# Substitutions at the interface between a nanobody and YabP

An aspartate on a loop of YabP, a sporulation protein from Eubacteriales, lay where several side chains of a 113-residue nanobody converged. All structures and effects on binding described here were estimates from a structure prediction model, and none was measured.

Target sequence: MGFLEKLIRKKAPNGATAKRSRAMELHGQAIKYVTERVDENDNVVGRGGSISVRNGELLLFSSDKILLRADIASLDASYLLSGDGVVLTAPNLEEEGKERRYVAYFVYYRK

Starting nanobody: QVQLVESGGGLVQPGRSLRLSCAASGYKGKFILMAWYRQAPGKQRELVASIFPDGEPRYADSVKGRFTISRDNGKNTVYLQMNSLKPEDTAVYYCNVEFDNYWGQGTQVTVSS

Predicted structure:
């Protein structure tokens, strides 16, 4: 668990300025899939959509709804080692602060 | 518990080809991202290629044009076709599924005269 676990994703920023900068990198990012880990199984909970950042919040839109609305100060955003997505962990303001951990996989325009 | 088994490694001469396979079992859901990484002695593990369920791939610049990643969703298996192998491709190759700790034990690829 130790060494391999440390290689599964990049370290999330910790300070307020770094968290805001990371969130702005994600602004406008088109999303292919959103998944949620349940009992060591990843379930697709959204398809398509995008990430928006405004007024100190990150919004994850997918499947025509807001899956996550997070205060950036309380958001942990850690890129996958592959660069194909981001793990978002935060209290979800859409659900009265229920803690959520989603993986949002990116659309890349290669063709 | 998810188990990953890599196979297909070996010793080959420069310019030759190898095809790696990784079979995944013990997962109830569908894998979204499947990937190959490699680690040479004394170096950090690096991404080689990744692939989504629709077959959309991504490659490290060092292997683009020479390696091809593919997957069989029905078998939860990911493949890496490695053509025009170079000595710098020598490494232990690992498959990985999504962002989690599901890694195989690796398969050695050695490219040497």
């Amino acid at each position: 668990m130790g060494f391999l676990e440390k290689l599964i994703r990049k370290k999330a920023p910790n300070g307020a300025t770094a968290k805001r900068s990371r969130a702005m990198e994600l602004h406008g990012q088109a999303i292919k899939y959103v998944t949620e880990r349940v009992d060591e199984n990843d379930n697709v909970v959204g398809r398509g959509g995008s990430i928006s950042v405004r007024n100190g919040e990150l919004l994850l839109f997918s499947s025509d709804k807001i899956l996550l609305r997070a205060d950036i100060a309380s958001l942990d955003a850690s890129y996958l080692l592959s660069g194909d997505g981001v793990v978002l962990t935060a209290p979800n303001l859409e659900e009265e602060g229920k803690e959520r951990r989603y993986v949002a996989y990116f659309v890349y325009y290669r063709k | 518990q998810v188990q990953l088994v890599e196979s297909g490694g070996g010793l080959v001469q420069p310019g030759r080809s190898l095809r790696l396979s990784c079979a995944a079992s013990g997962y109830k859901g569908k894998f979204i991202l499947m990937a190959w990484y490699r680690q040479a002695p004394g170096k950090q593990r690096e991404l080689v290629a990744s692939i989504f369920p629709d077959g959309e791939p991504r490659y490290a610049d060092s292997v683009k044009g020479r390696f091809t990643i593919s997957r069989d969703n029905g078998k939860n298996t990911v493949y890496l076709q490695m053509n025009s192998l170079k000595p710098e491709d020598t490494a232990v190759y690992y498959c990985n599924v999504e962002f989690d700790n599901y890694w195989g034990q690796g398969t050695q690829v050695t490219v040497s005269s």

Residues were numbered sequentially along each chain, without an antibody numbering scheme. The aspartate, target Asp84, initially touched binder Leu33, Ser50, Phe52 and Arg58. Each variant was built on the current lead, the best design up to that point, and compared with it.

## CDR1 and the CDR2 contacts around Asp84

The first variant combined Tyr27Asn and Ser50His. Binder Tyr27 had grazed target Glu40, Asn41 and Asp42, while Ser50 had hydrogen-bonded to Asp84. Against the starting design, it tied on predicted affinity and was not kept. Asn27 hydrogen-bonded to target Glu40 and His50 retained the bond to Asp84, but lost packing by binder Leu33 and Leu47 may have offset any gain.

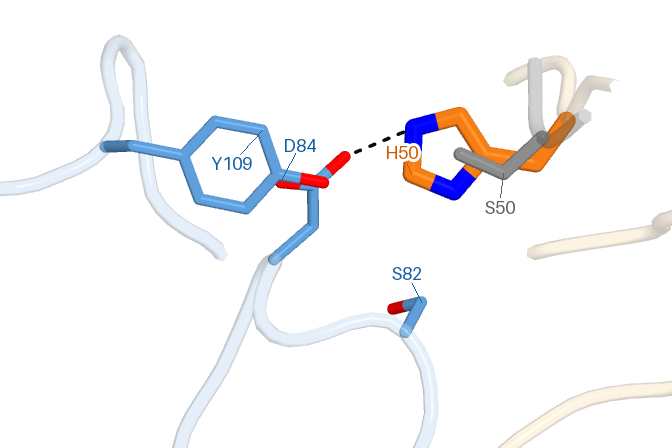
Ser50His near target Ser82, Asp84 and Tyr109, with the old side chain gray, the new one orange and target residues blue. Only one of the repeated predictions is pictured each time, with dashes for its possible hydrogen bonds; only those that persist from model to model count as bonds in the text.

Tyr27Arg replaced the same loosely engaged tyrosine on its own. The predicted consequence was strengthened binding, and the variant became the current lead. Arg27 formed a salt bridge with target Asp42, which apparently outweighed the nearby positive charge of target Arg37.

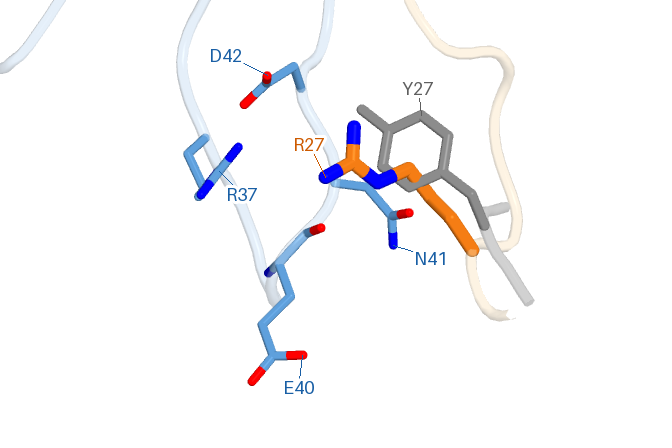
Tyr27Arg near target Arg37, Glu40, Asn41 and Asp42.

Ser50Thr, Phe52Trp and Glu98Arg came together. Binder Ser50 had bonded to target Asp84, Phe52 had rested against Lys32, Tyr33 and Tyr105, and Glu98 had lain against the like-charged Asp42. The predicted effect was much weaker binding. The nanobody could not be placed reliably; tryptophan may have crowded the space at position 52, but no substitution was isolated.

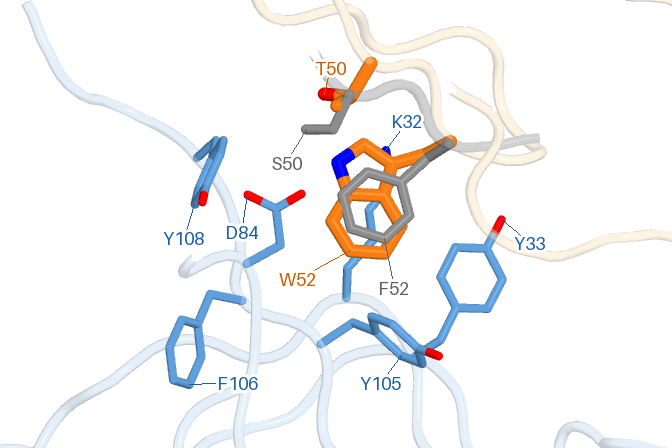
Phe52Trp and Ser50Thr near target Lys32, Tyr33, Asp84 and Tyr105.

Phe52Tyr changed the same ring and was paired with Pro57Ala, at a binder position without lasting target contact. This variant won on predicted affinity and became the current lead. Tyr52 kept the earlier packing, added target Tyr108 and hydrogen-bonded to the backbone of Asp84 and Phe106. Binder Ser50 also bonded to Tyr108, which Ala57 only brushed. The added hydroxyl plausibly anchored the ring, although removing the proline could also have helped.

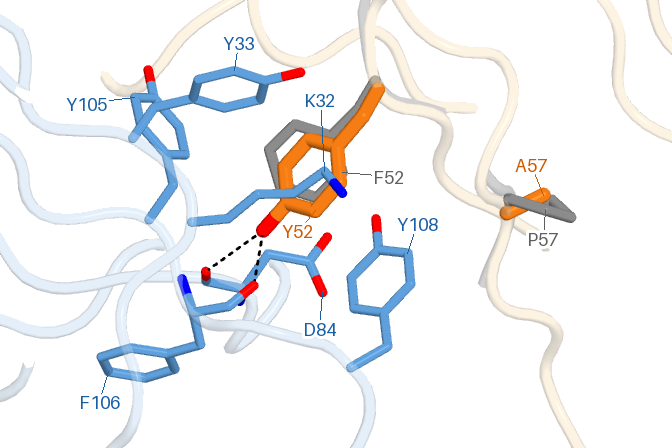
Phe52Tyr and Pro57Ala near target Asp84, Tyr105, Phe106 and Tyr108.

## The patches around Asp42 and Lys32

The next variant carried Arg27Trp, Glu98Met and Asn101Phe. Binder Arg27 had engaged target Asp42, Asn41 and the Glu40 backbone; Glu98 had skimmed Arg37 and Tyr105, and Asn101 had touched Ile8. The computed consequence was greatly weakened binding, with no dependable pose. Exchanging polar side chains for hydrophobic ones probably suited this charged surface poorly, though their separate effects were unknown.

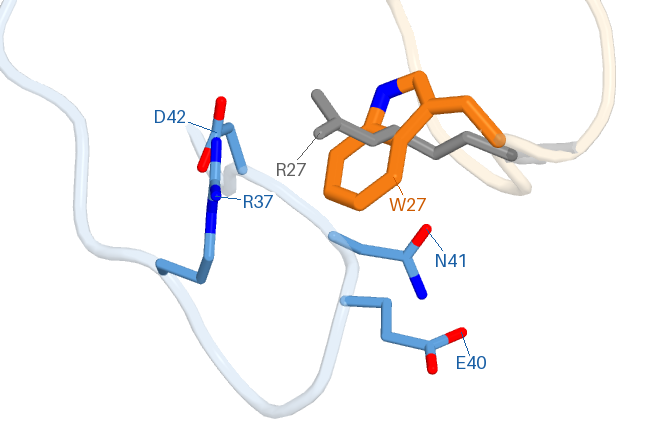
Arg27Trp, laid onto the earlier design's pose, near target Arg37, Glu40, Asn41 and Asp42.

Ile51Pro and Tyr52Phe altered a slight contact with target Tyr108 and the ring bonded to the Asp84 and Phe106 backbone, respectively. Binding was expected to become far weaker, and the binder's position was uncertain. Since earlier leads had accommodated Phe52, distortion of the CDR2 backbone by proline was a reasonable suspect, perhaps compounded by loss of the hydroxyl.

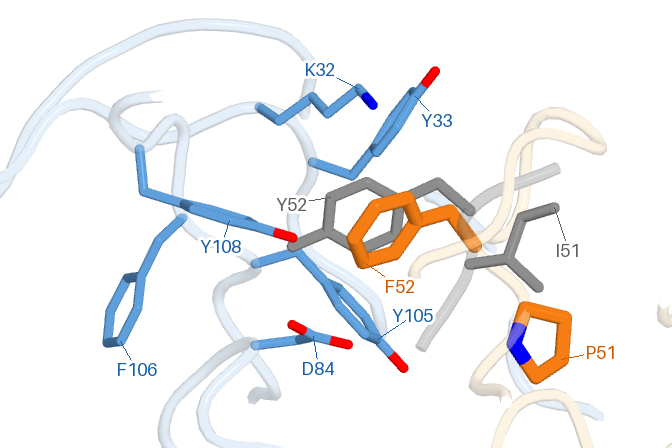
Tyr52Phe and Ile51Pro near target Asp84, Tyr105, Phe106 and Tyr108.

Arg27Ile alone replaced the binder arginine that paired with target Asp42 and bonded to the Glu40 backbone. Against the current lead, it lost heavily on predicted affinity. Ile27 made only glancing contact with target Asn41. A branched hydrocarbon presumably had little to offer this acidic patch, where the side chains accommodated so far all carried polar groups.

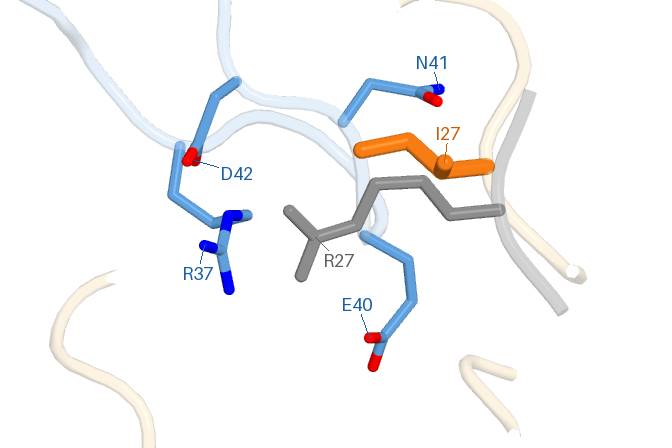
Arg27Ile near target Arg37, Glu40, Asn41 and Asp42.

Glu56Lys reversed the charge of a binder residue that had formed a salt bridge with target Lys32 and leaned on Tyr108. The modelled consequence was sharply weakened binding. No reliable complex emerged, probably because a lysine facing Lys32 turned attraction into repulsion.

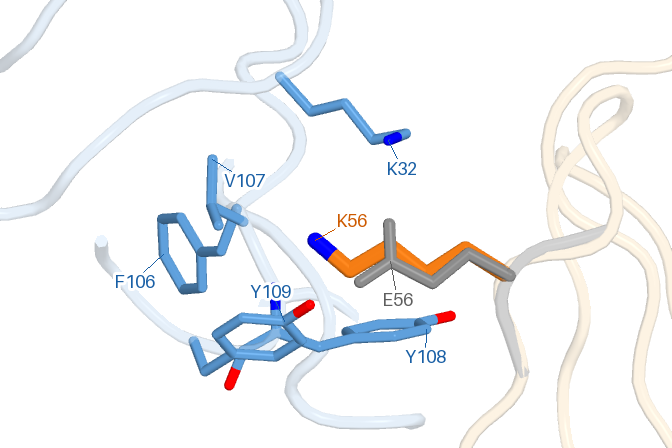
Glu56Lys, laid onto the earlier design's pose, near target Lys32 and Tyr108.

Asn101His changed the CDR3 residue that had rested on target Ile8. Predicted binding became neither stronger nor weaker, and the substitution was not retained. His101 had no persistent target contact, suggesting that the interaction with Ile8 had mattered little.

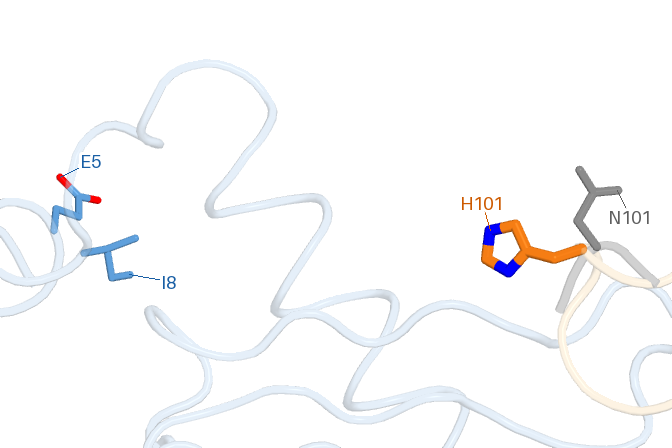
Asn101His near target Glu5 and Ile8.

Asp54Phe was combined with Ala57Leu. Binder Asp54 had formed another salt bridge with target Lys32, while Ala57 had just reached Tyr108. The variant lost by a wide margin on predicted affinity and could not be docked with confidence. Removing a charge partner of Lys32 was a plausible cause, but the bulkier leucine could have contributed.

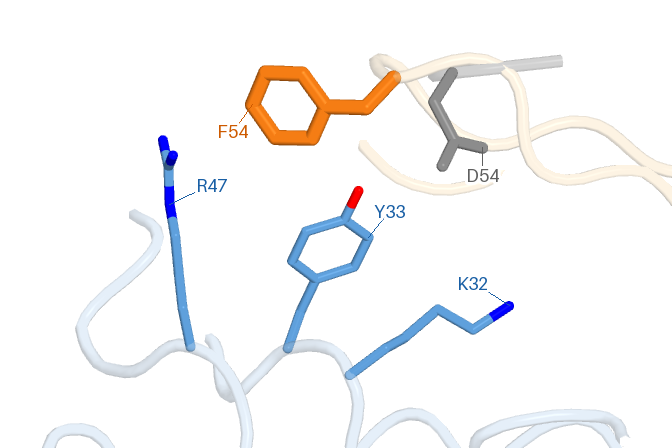
Asp54Phe near target Lys32, Tyr33 and Arg47.

## CDR3 and its neighboring loops

Glu56Asp, Phe99Ala and Asp100Tyr were introduced together. Binder Glu56 had contacted target Lys32 and Tyr108, Phe99 had packed against Arg37, Leu80, Val87 and Val103, and Asp100 had paired with Arg37. The predicted consequence was strengthened binding, making this the current lead.

Asp56 preserved the glutamate's contacts, and Ala99 kept only target Val103. Tyr100 lay against Arg37 and Asp42, hydrogen-bonding to Asp42 and to the backbone there and at Asn41. Binder Glu98 gained a bond to the target Leu81 backbone, while Arg27 lost its links to Asp42 and Glu40. Tyrosine seemed to have taken over this patch, perhaps helped by the smaller neighbor, although no substitution could be credited alone.

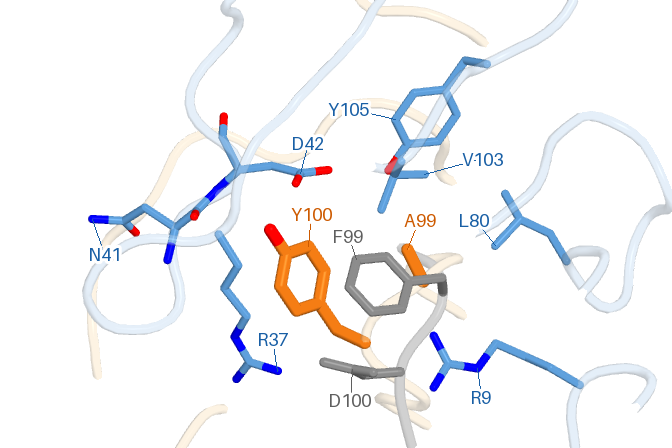
Phe99Ala and Asp100Tyr near target Arg37, Asn41, Asp42, Leu80 and Val103.

Gly29Pro, Ile51Tyr and Glu98Val followed. Binder Gly29 had grazed target Asn41, the Ile51 backbone had bonded to Tyr108, and Glu98 had touched Leu80 and bonded to the backbone of Leu81 and Ser82. The modelled effect was far weaker binding, with the pose unresolved. Valine could not reproduce the glutamate's side-chain hydrogen bonds, and either of the other substitutions might have deformed a loop.

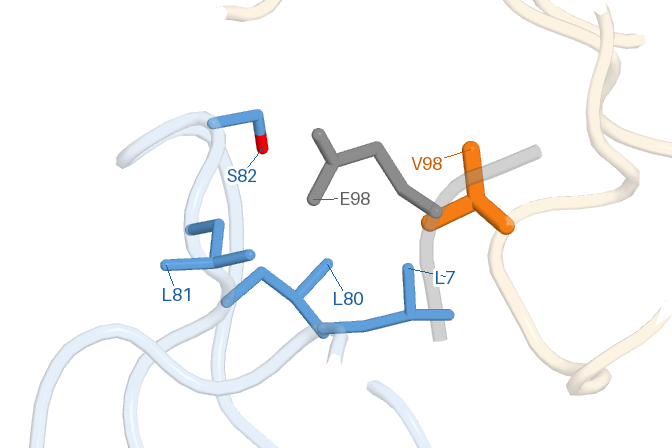
Glu98Val near target Leu7, Leu80, Leu81 and Ser82.

## CDR1 along the target strands

Lys28Thr shortened a binder side chain that had scarcely reached target Asn41. The variant tied with the current lead on predicted affinity and was set aside. Thr28 made the same marginal contact, so neither length nor charge appeared important there.

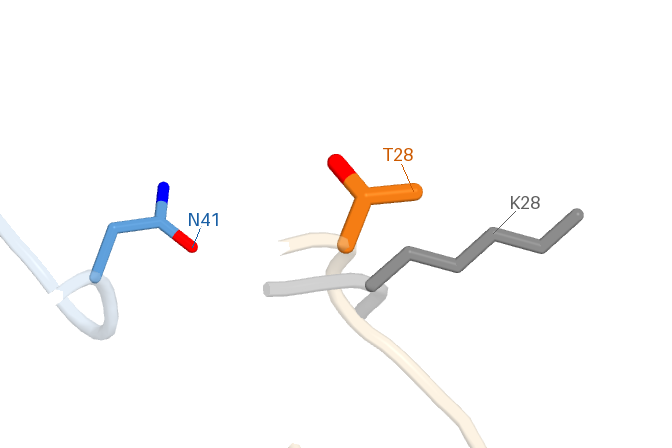
Lys28Thr near target Asn41.

Arg27Ser and Lys30Arg changed binder residues that by then only brushed target Glu40 and Asp42, respectively. The computed consequence was preserved binding, and the current lead stood. Ser27 still skimmed Glu40, and Arg30 had no stable contact. Arginine at position 27 had probably become dispensable once Tyr100 occupied the Asp42 patch.

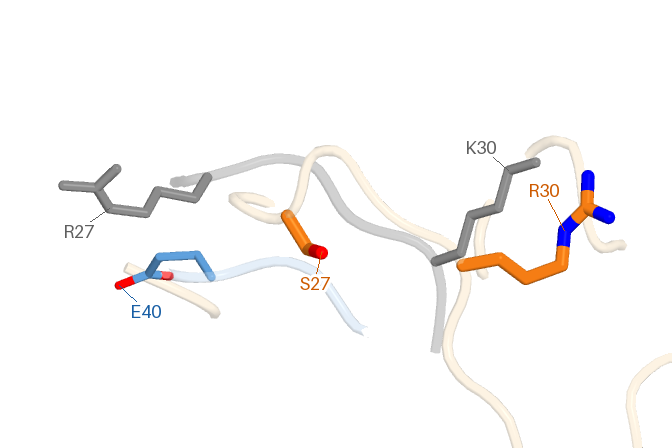
Lys30Arg and Arg27Ser near target Glu40.

Leu33Asn replaced a binder leucine packed against target Tyr105. Binding was expected to become weaker. Asn33 still touched Tyr105 and added a hydrogen bond to Asp84, but binder Ser50 lost its bonds to Tyr108, Tyr52 left Tyr105, and Glu98 approached the like-charged Asp84. The new bond apparently did not repay the disturbance around it.

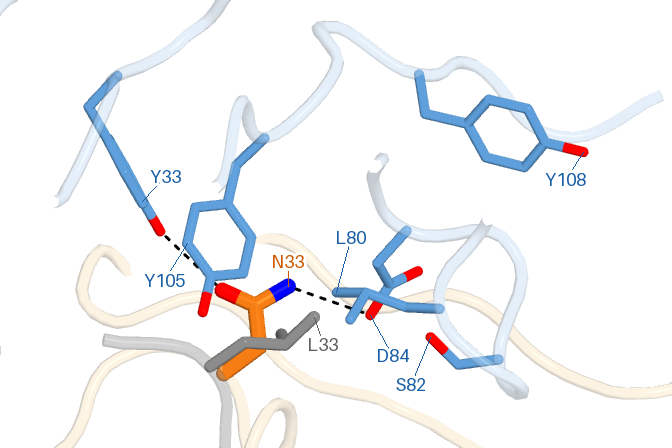
Leu33Asn near target Tyr33, Asp84, Tyr105 and Tyr108.

Lys28Arg, Ile32Gln and Asp56Asn were tested together. Binder Lys28 had grazed target Asn41, Ile32 had packed on Tyr33, Thr35 and Tyr105, and Asp56 had engaged Lys32 and Tyr108. The variant tied on predicted affinity and was not adopted.

The pose shifted. Gln32 kept the packing, reached target Asp42 and hydrogen-bonded to Tyr33, while Arg28 and Asn56 made only faint contact with Glu40 and Lys32, respectively. New interactions may have balanced the loss of the salt bridge and of the bonds from binder Ser50 to Tyr108.

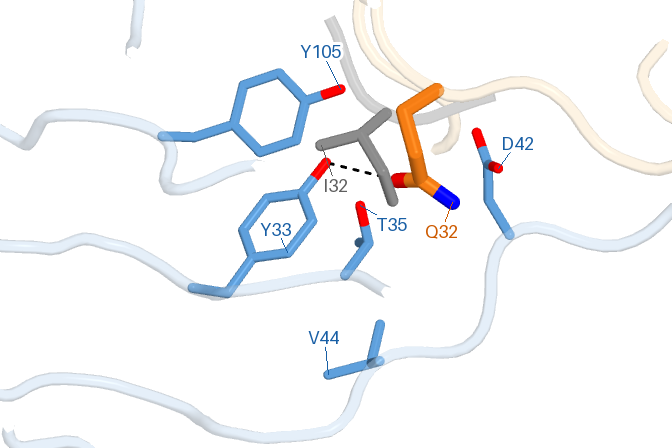
Ile32Gln near target Tyr33, Thr35, Asp42 and Tyr105.

## The interface as a whole

The best design carried Tyr27Arg, Phe52Tyr, Glu56Asp, Pro57Ala, Phe99Ala and Asp100Tyr. It was predicted to bind far better than the starting nanobody, with a confidently modelled interface.

Final nanobody: QVQLVESGGGLVQPGRSLRLSCAASGRKGKFILMAWYRQAPGKQRELVASIYPDGDARYADSVKGRFTISRDNGKNTVYLQMNSLKPEDTAVYYCNVEAYNYWGQGTQVTVSS

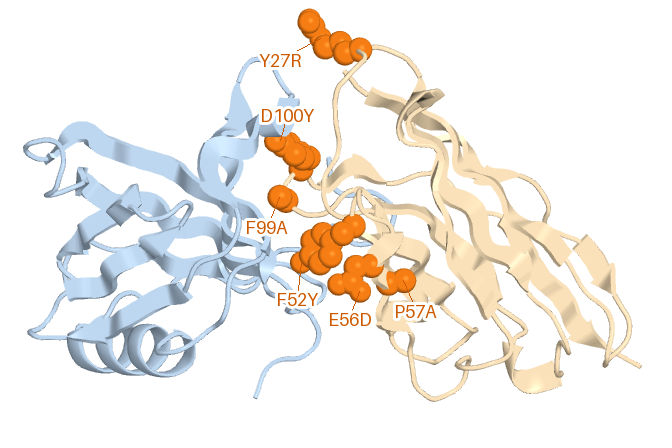
The final complex, with the target pale blue, the binder pale orange and side chains differing from the start as orange spheres.

The predictions favored tyrosines that both packed and hydrogen-bonded: binder Tyr52 among target Tyr33, Tyr105 and Tyr108, and Tyr100, with a small neighbor at 99, against Arg37 and Asp42. They also favored leucine at binder position 33 against target Tyr105, and acidic residues at 54 and 56 facing Lys32, although asparagine at 56 was tolerated alongside other substitutions.

In the best model, the target loop from Leu80 to Asp84 was held by hydrogen bonds from binder Tyr37, Arg58 and Glu98, with Arg58 also pairing with Asp84. Binder Ser50 and Ile51 bonded to target Tyr108. Positions 28, 30 and 101 appeared permissive, and position 27 accepted serine once Tyr100 was present.

The predictions disfavored a positive charge at binder position 56, asparagine at 33 and, while Arg27 still paired with target Asp42, isoleucine at 27. Replacing Ile51, Asp54 or Glu98, or enlarging position 52 to tryptophan, also fared poorly in the models, but only in combinations that left individual responsibility uncertain.